# Side-chain variants of a minibinder against MraZ

This site on the transcriptional regulator MraZ mixes two kinds of chemistry. Phenylalanines, leucines and isoleucines lie beside aspartates, lysines and arginine, so a binder must cover nonpolar surface without burying charges that have no partner. The binder examined here is a helical protein of 93 residues. Every structure and every effect on binding described below is predicted by computation, not measured.

Target sequence: MFMGEYQHTIDAKGRMIVPAKFREGLGEQFVLTRGLDQCLFGYPMHEWKQIEEKLKALPLTKKDARAFTRFFFSGATECELDKQGRVNIASSLLNYAKLEKECVVIGVSNRIELWSKVIWEQYTEEQEDSFAEIAENMIGFDI

Starting binder sequence: GELERLARGRAILQKLQIAAGHFLIEGDEGILRRALRRAARYYADDPARSGEFRALLARVRPGDLERNTRVAEDFLEAINEAMAALEEEERRQ

Computed backbone of the complex, before any changes:
Amino acid sequence: MFMGEYQHTIDAKGRMIVPAKFREGLGEQFVLTRGLDQCLFGYPMHEWKQIEEKLKALPLTKKDARAFTRFFFSGATECELDKQGRVNIASSLLNYAKLEKECVVIGVSNRIELWSKVIWEQYTEEQEDSFAEIAENMIGFDI
Amino acid sequence: GELERLARGRAILQKLQIAAGHFLIEGDEGILRRALRRAARYYADDPARSGEFRALLARVRPGDLERNTRVAEDFLEAINEAMAALEEEERRQ
Repeated sequence: MFMGEYQHTIDAKGRMIVPAKFREGLGEQFVLTRGLDQCLFGYPMHEWKQIEEKLKALPLTKKDARAFTRFFFSGATECELDKQGRVNIASSLLNYAKLEKECVVIGVSNRIELWSKVIWEQYTEEQEDSFAEIAENMIGFDI
Repeated sequence: GELERLARGRAILQKLQIAAGHFLIEGDEGILRRALRRAARYYADDPARSGEFRALLARVRPGDLERNTRVAEDFLEAINEAMAALEEEERRQ
């Protein structure tokens, strides 16, 4: 189980130190793919294989399952930690998540997420505003 | 213009579709709630659709995977209906 928030930097070669607290859970091999909000999702290999198995169990005729599959798997890359605990992030993923120098790595149960610090701060700020606005609008619902 | 607005709407609906699909695989309630909030906000100027998404959000119950799965399925149906409306509007352009 991954939890917590850590700040690290990406070097000029696109490598980032994975937080020490996450290395055992990720293992030496793991998958990075596109997240839903200009971030990356990172899964231990055993979690990634469970995702694959669950997709095999879904009806292939479901339009939404195919859309998710295309998005999630087409952006996926297998990664390894080097001896210093760094991951080399593919340039396509760096571009997708706008990963530059300052990054935030968070644990979210069965995965980690890699965020640009600027985007993470904007994302959390937007969630606070959205949450307040939705709560205000829900007062108007008579449930 | 109008075509750019329709393109943005399609892009948002596709992201919501992917988020709902992710929930169906992983059961992450946070992803489902965030997607529903985003849908309601995007459709703020369409009270019928915004209200539908807020009603779906109100149905989410922490820890109740079976209930939340049904919410995600209804969400996908609502997304598909919104997508069809965009496609119809696009044909008239």

All mutations are in the binder. Each variant is made from the best design so far and compared with it, and its mutations are kept only if it ranks higher.

1. The first variant changes glycine 21 to tyrosine in helix 1 and asparagine 80 to tryptophan in helix 4. The old residues only graze target Phe68 and Lys63, respectively. The variant ranks higher, and both mutations are kept. Binder Tyr21 lies against target Pro59, Asp64, Ala65 and Phe68, binder Trp80 meets target Lys62, and both hydrogen-bond to target Asp64. Rings bearing a donor plausibly suit this partly polar surface, though their contributions cannot be separated here.

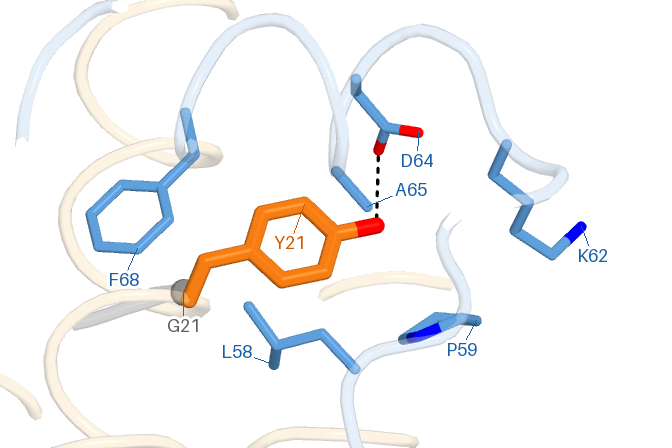
Glycine 21 (gray) to tyrosine (orange), with target residues including Pro59, Asp64, Ala65 and Phe68 in blue. Each close-up shows one of several predicted models, with close polar atoms joined by dashes; some don't hold up in repeat predictions, and the text doesn't count them.

2. Glutamine 17 to alanine, aspartate 28 to leucine and arginine 37 to glutamate come together. In that order, the old residues hydrogen-bond to target Asp64, form a salt bridge with target Arg111 and touch target Ile134. This variant scores below the best design so far. The replacements make little or no contact, the binder shifts, and its His22 loses a hydrogen bond to target Tyr43. The lost polar pairings are a likely cause.

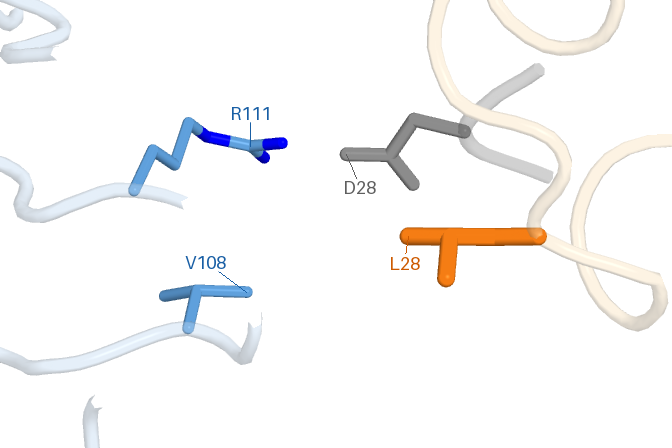
Aspartate 28 to leucine, beside target Val108 and Arg111.

3. Isoleucine 18 to asparagine alters a helix 1 residue resting on target Phe68 and Phe71. Binding is predicted to be far weaker, and no reliable bound structure emerges. In this design, at least, the nonpolar contact with the two rings may help seat the helix.

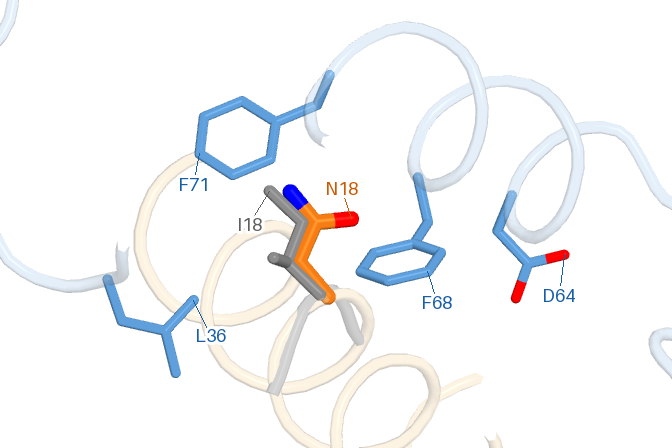
Isoleucine 18 to asparagine, overlaid on the earlier design's pose, near target Phe68 and Phe71.

4. Isoleucine 25 to tryptophan changes a helix 1 side chain surrounded by target Ile51, Lys54, Leu58, Phe68, Phe72 and Phe73. The variant ranks far lower and cannot be placed on the target with confidence. The indole is probably too large for this pocket.

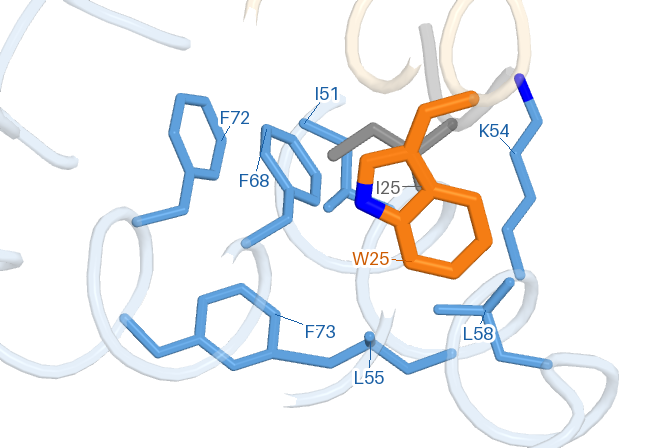
Isoleucine 25 to tryptophan, among target Ile51, Leu58, Phe68, Phe72 and Phe73.

5. Arginine 34 to threonine, in helix 2, replaces a residue that hydrogen-bonds to target Tyr123 but sits near the like charge of target Arg111. The ranking is essentially unchanged, and the arginine stays. Threonine makes no lasting contact, so relief from repulsion may offset the lost bond.

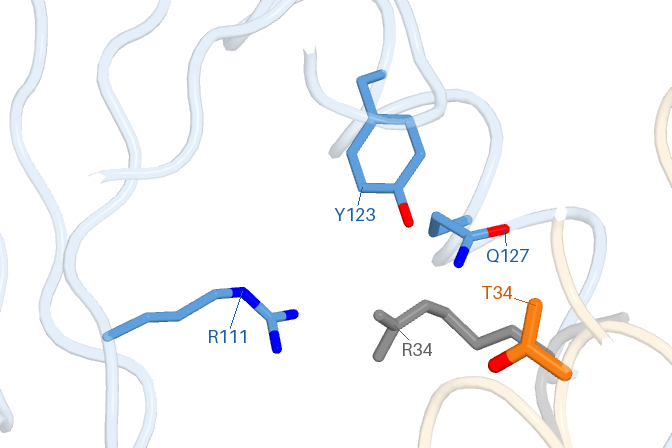
Arginine 34 to threonine, with target Arg111, Tyr123 and Gln127.

6. This variant combines glutamine 17 to methionine, arginine 41 to tyrosine and tryptophan 80 to tyrosine. The glutamine and tryptophan hydrogen-bond to target Asp64, and the arginine to target Ser130. A much weaker binder is expected, with no dependable pose. Disturbing three hydrogen bonds at once could account for this, but no single mutation can be blamed.

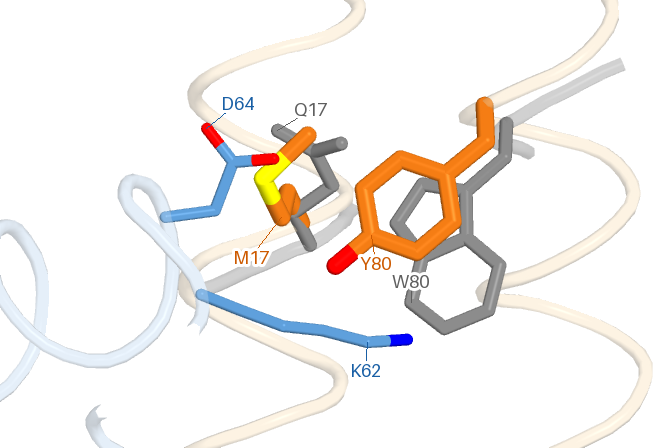
Tryptophan 80 to tyrosine and glutamine 17 to methionine, near target Lys62 and Asp64.

7. Arginine 38 to glycine affects a helix 2 residue that forms a salt bridge with target Asp37. The variant scores about level with the best design so far and is not kept. Glycine makes no steady contact, but binder Lys15 now pairs with the same aspartate, which may compensate.

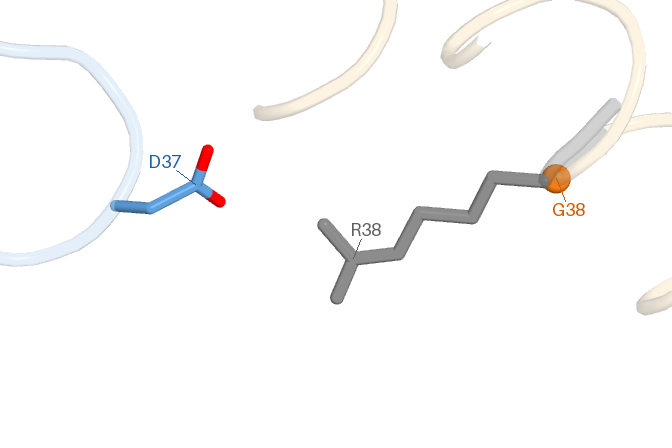
Arginine 38 to glycine, beside target Asp37.

8. Aspartate 28 to tryptophan is paired with leucine 76 to asparagine. The aspartate, in the loop after helix 1, pairs with target Arg111, while the leucine, in helix 4, only brushes target Asp64. The variant scores far below the best design so far, and its placement is uncertain. Loss of the salt bridge, added bulk in the loop or a less stable helix 4 could each contribute.

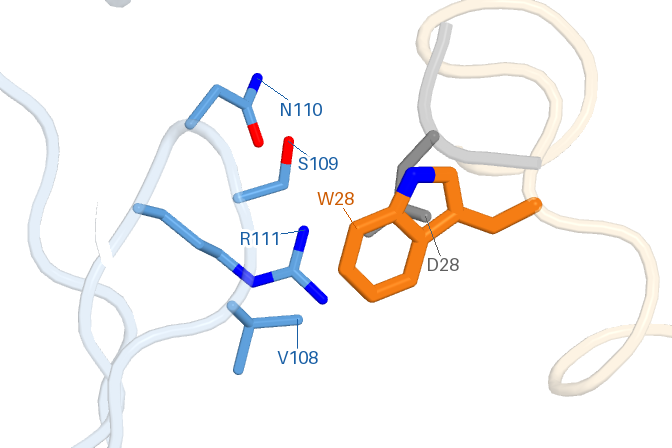
Aspartate 28 to tryptophan, alongside target Val108, Ser109, Asn110 and Arg111.

9. Aspartate 28 to tyrosine and isoleucine 31 to methionine change the partner of target Arg111 and a helix 2 contact with target Leu36. This variant is predicted to bind more weakly. The methionine still touches that leucine, while the tyrosine trades the salt bridge for contact with target Val108. All three variants lacking binder Asp28 fall behind, suggesting that its charge matters, although each carries other mutations.

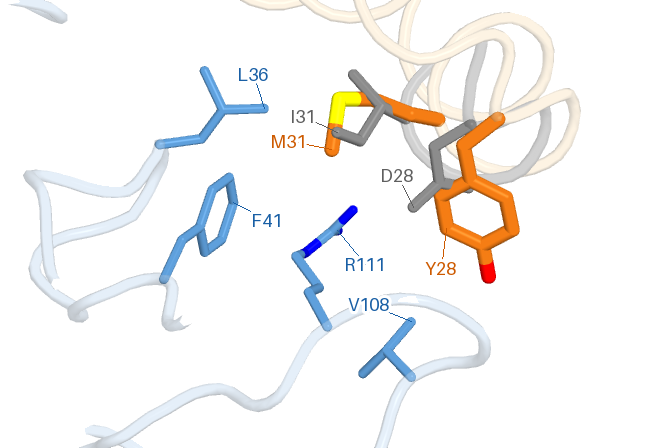
Aspartate 28 to tyrosine and isoleucine 31 to methionine, with target Leu36, Phe41, Val108 and Arg111.

10. Tyrosine 21 to phenylalanine alters the ring that covers target Pro59, Ala65 and Phe68 and hydrogen-bonds to target Asp64. It ranks far lower, yielding no trustworthy complex. Only the hydroxyl is removed, so a large ring here probably needs a polar group for the aspartate beside it. The original glycine, which leaves that charge uncovered, would have no such need.

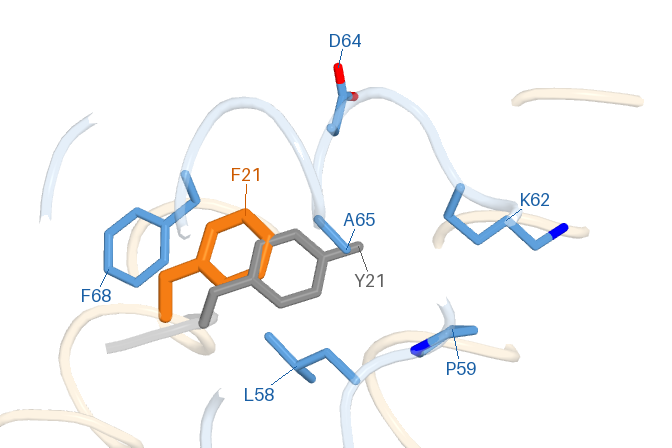
Tyrosine 21 to phenylalanine, near target Pro59, Asp64, Ala65 and Phe68.

11. Helix 1 receives glutamine 17 to lysine, tyrosine 21 to glycine and histidine 22 to phenylalanine. The glutamine and tyrosine hydrogen-bond to target Asp64, and the histidine to target Tyr43 amid target Phe41, Phe68 and Phe72. The result is expected to be a weaker binder. Lysine forms a salt bridge with the aspartate, and phenylalanine keeps the aromatic contacts without the hydrogen bond. Glycine scarcely reaches the target, and the lost packing and hydrogen bonds probably outweigh the new charge pair.

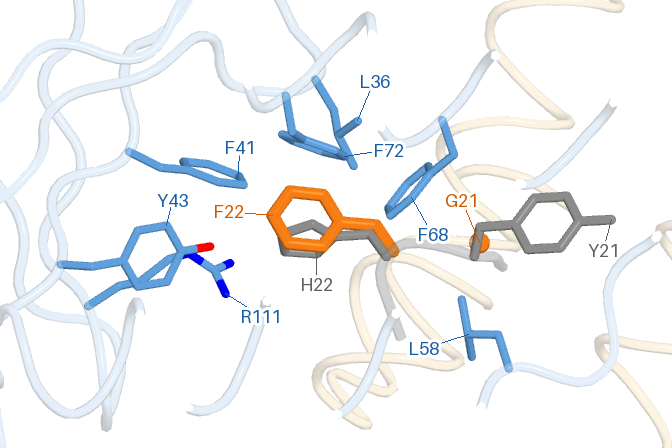
Histidine 22 to phenylalanine and tyrosine 21 to glycine, with target Phe41, Tyr43, Leu58, Phe68 and Phe72.

12. Isoleucine 31 to valine shortens a helix 2 side chain lying against target Leu36. The variant scores above the best design so far and replaces it. Valine touches the same leucine, so its contacts do not explain the gain.

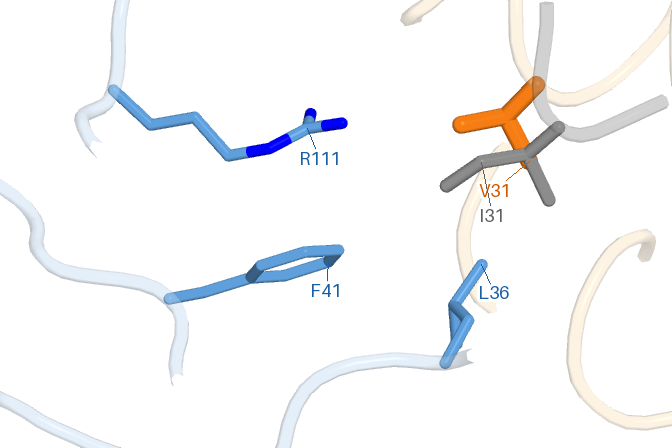
Isoleucine 31 to valine, near target Leu36, Phe41 and Arg111.

13. Glutamate 26 to tyrosine changes a helix 1 residue that hydrogen-bonds to target Tyr43, touches target Ile51 and pairs with target Arg111. Predicted binding is much weaker, and the binder finds no clear position. The ring may be too bulky for this spot, and the lost polar contacts need not be the cause.

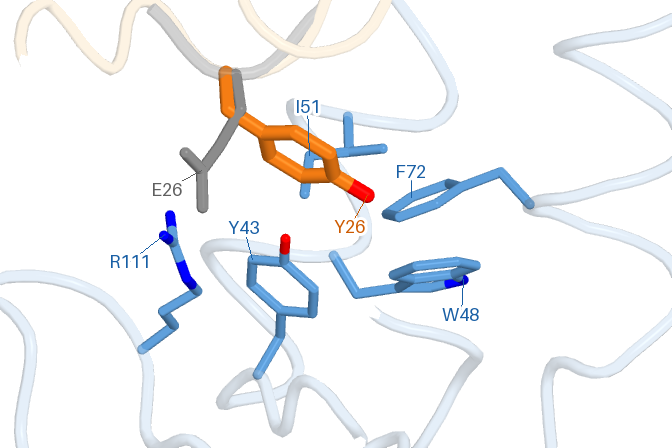
Glutamate 26 to tyrosine, overlaid on the earlier design's pose, with target Tyr43, Trp48, Ile51 and Arg111.

14. Alanine 35 to tyrosine enlarges a helix 2 residue that has no consistent contact with the target. This variant is predicted to bind more tightly and is carried forward. The ring rests on target Leu36, and the tyrosine hydrogen-bonds to that residue's backbone and to target Asp37. It appears to supply both the reach and the mixed chemistry that this target loop calls for.

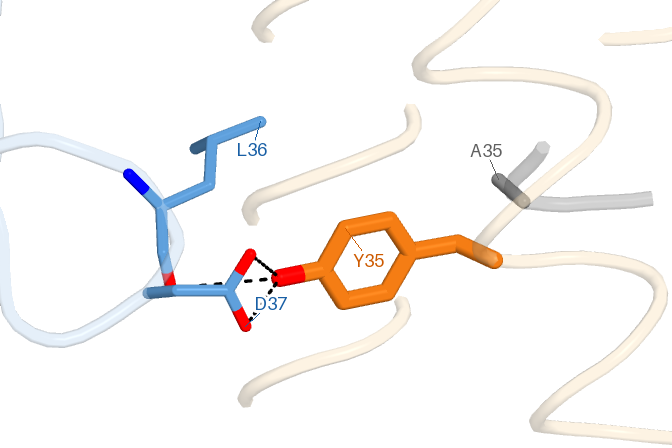
Alanine 35 to tyrosine, beside target Leu36 and Asp37.

15. Isoleucine 18 to asparagine, glutamate 26 to threonine and isoleucine 79 to threonine are combined. Binder Ile18 touches target Phe68 and Phe71, the glutamate engages target Tyr43, Asn110 and Arg111, and binder Ile79 has no regular target partner. The variant ranks higher, and all three mutations are kept. Asparagine retains contact with target Phe68, binder Thr26 meets target Ile51, and binder Thr79 stays unengaged. Binder Gln17 also loses its hydrogen bond to target Asp64. These contacts do not account for the gain. Since the same asparagine ranks far lower in variant 3, its effect seems to depend on the surrounding sequence.

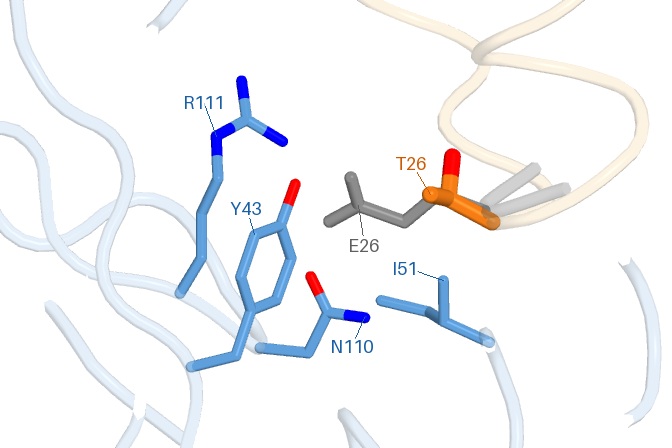
Glutamate 26 to threonine, with target Tyr43, Ile51, Asn110 and Arg111.

16. Isoleucine 25 to methionine and arginine 38 to histidine change the occupant of the nonpolar pocket and the partner of target Asp37. The variant scores far below the best design so far. The binder adopts a different pose, with methionine against target Leu36, Phe41, Phe68 and Phe72 and histidine against target Phe141. A flexible, unbranched chain may anchor helix 1 poorly. The tolerance of glycine at binder position 38 points toward the methionine without isolating it.

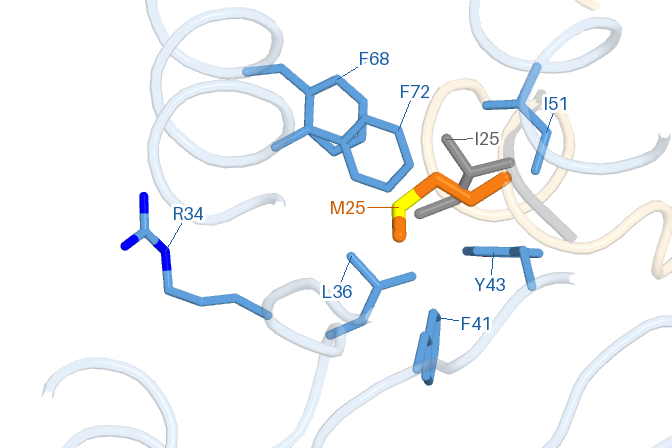
Isoleucine 25 to methionine, with the old binder laid onto the new pose, near target Leu36, Phe41, Tyr43, Phe68 and Phe72.

17. Isoleucine 25 to valine accompanies arginine 38 to methionine and leucine 76 to valine. The old residues respectively fill the pocket, pair with target Asp37 and skim target Asp64. This combination ranks lower. Binder Val25 stays in the pocket but no longer reaches target Phe72 or Phe73, and the other replacements make little or no contact. Binder Lys15 takes over the salt bridge, while binder Tyr35 loses its bond to the target backbone. An underfilled pocket is one plausible cause.

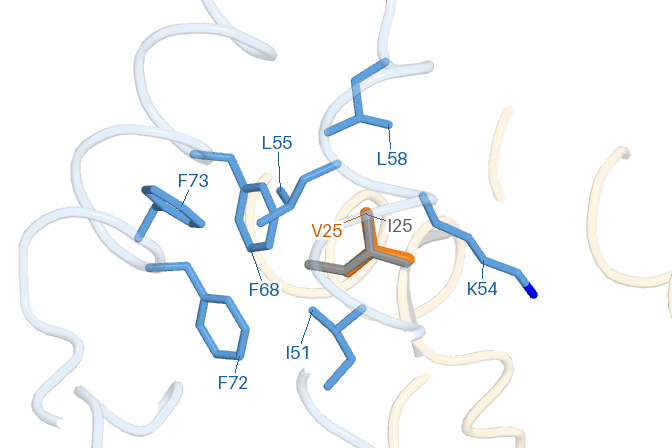
Isoleucine 25 to valine, among target Ile51, Leu58, Phe68, Phe72 and Phe73.

18. Glutamine 17 to tyrosine, isoleucine 25 to tyrosine and tryptophan 80 to histidine are made together. The glutamine touches target Asp64, the isoleucine occupies the pocket, and the tryptophan lies on target Lys62 and hydrogen-bonds to the aspartate. The variant is expected to be a far weaker binder. Binder Tyr17 keeps its contact, but the histidine hardly reaches the aspartate. Binder Tyr25 hydrogen-bonds to target Thr69 while losing target Ile51 and Phe72, and binder Tyr21, Leu24 and Val31 also lose packing. An oversized pocket residue and the missing indole may both contribute.

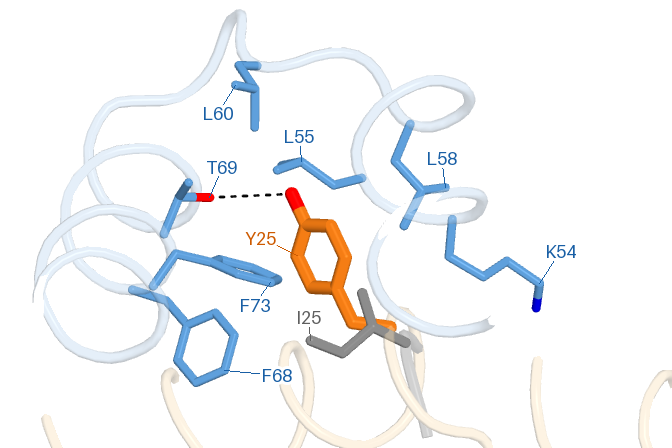
Isoleucine 25 to tyrosine, with target Lys54, Leu55, Leu58, Phe68, Thr69 and Phe73.

The best design overall is variant 15, which ranks far above the start and has a confidently predicted interface. It differs from the starting binder by Asn18, Tyr21, Thr26, Val31, Tyr35, Thr79 and Trp80.

Final binder sequence: GELERLARGRAILQKLQNAAYHFLITGDEGVLRRYLRRAARYYADDPARSGEFRALLARVRPGDLERNTRVAEDFLEATWEAMAALEEEERRQ

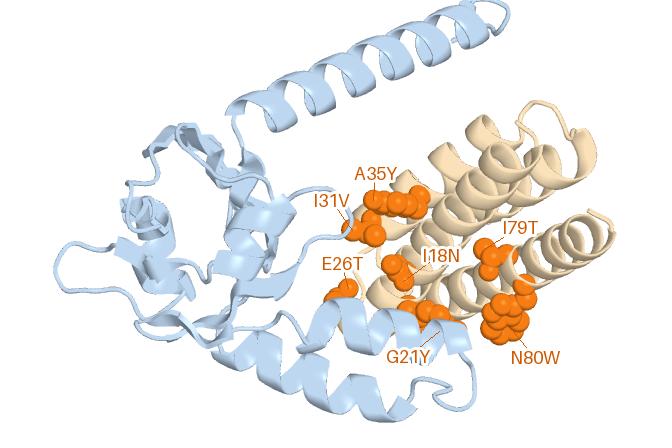
The final complex, with the target in pale blue, the binder in pale orange and side chains that differ from the start as orange spheres.

The predictions favor a binder whose helix 1 fits closely into the nonpolar patch around target Phe68 and Phe72. Binder position 25 is best served by isoleucine, which is branched and of moderate size, while the nearby binder His22 combines aromatic packing with a hydrogen bond to target Tyr43. Around this center, they favor rings that also donate hydrogen bonds: binder Tyr21 toward target Asp64, binder Tyr35 toward target Leu36 and Asp37, and, on less direct evidence, binder Trp80 toward target Lys62 and Asp64. Valine is preferred at binder position 31, and aspartate at binder position 28 appears useful opposite target Arg111.

Binder positions 34 and 38 each tolerate a smaller, uncharged residue, and position 18 accepts asparagine in one setting but not another. The predictions disfavor large rings at binder positions 25 and 26 and a ring without its hydroxyl at position 21. From combined mutations only, they also argue against valine or methionine at binder position 25 and against removing the charge at position 28.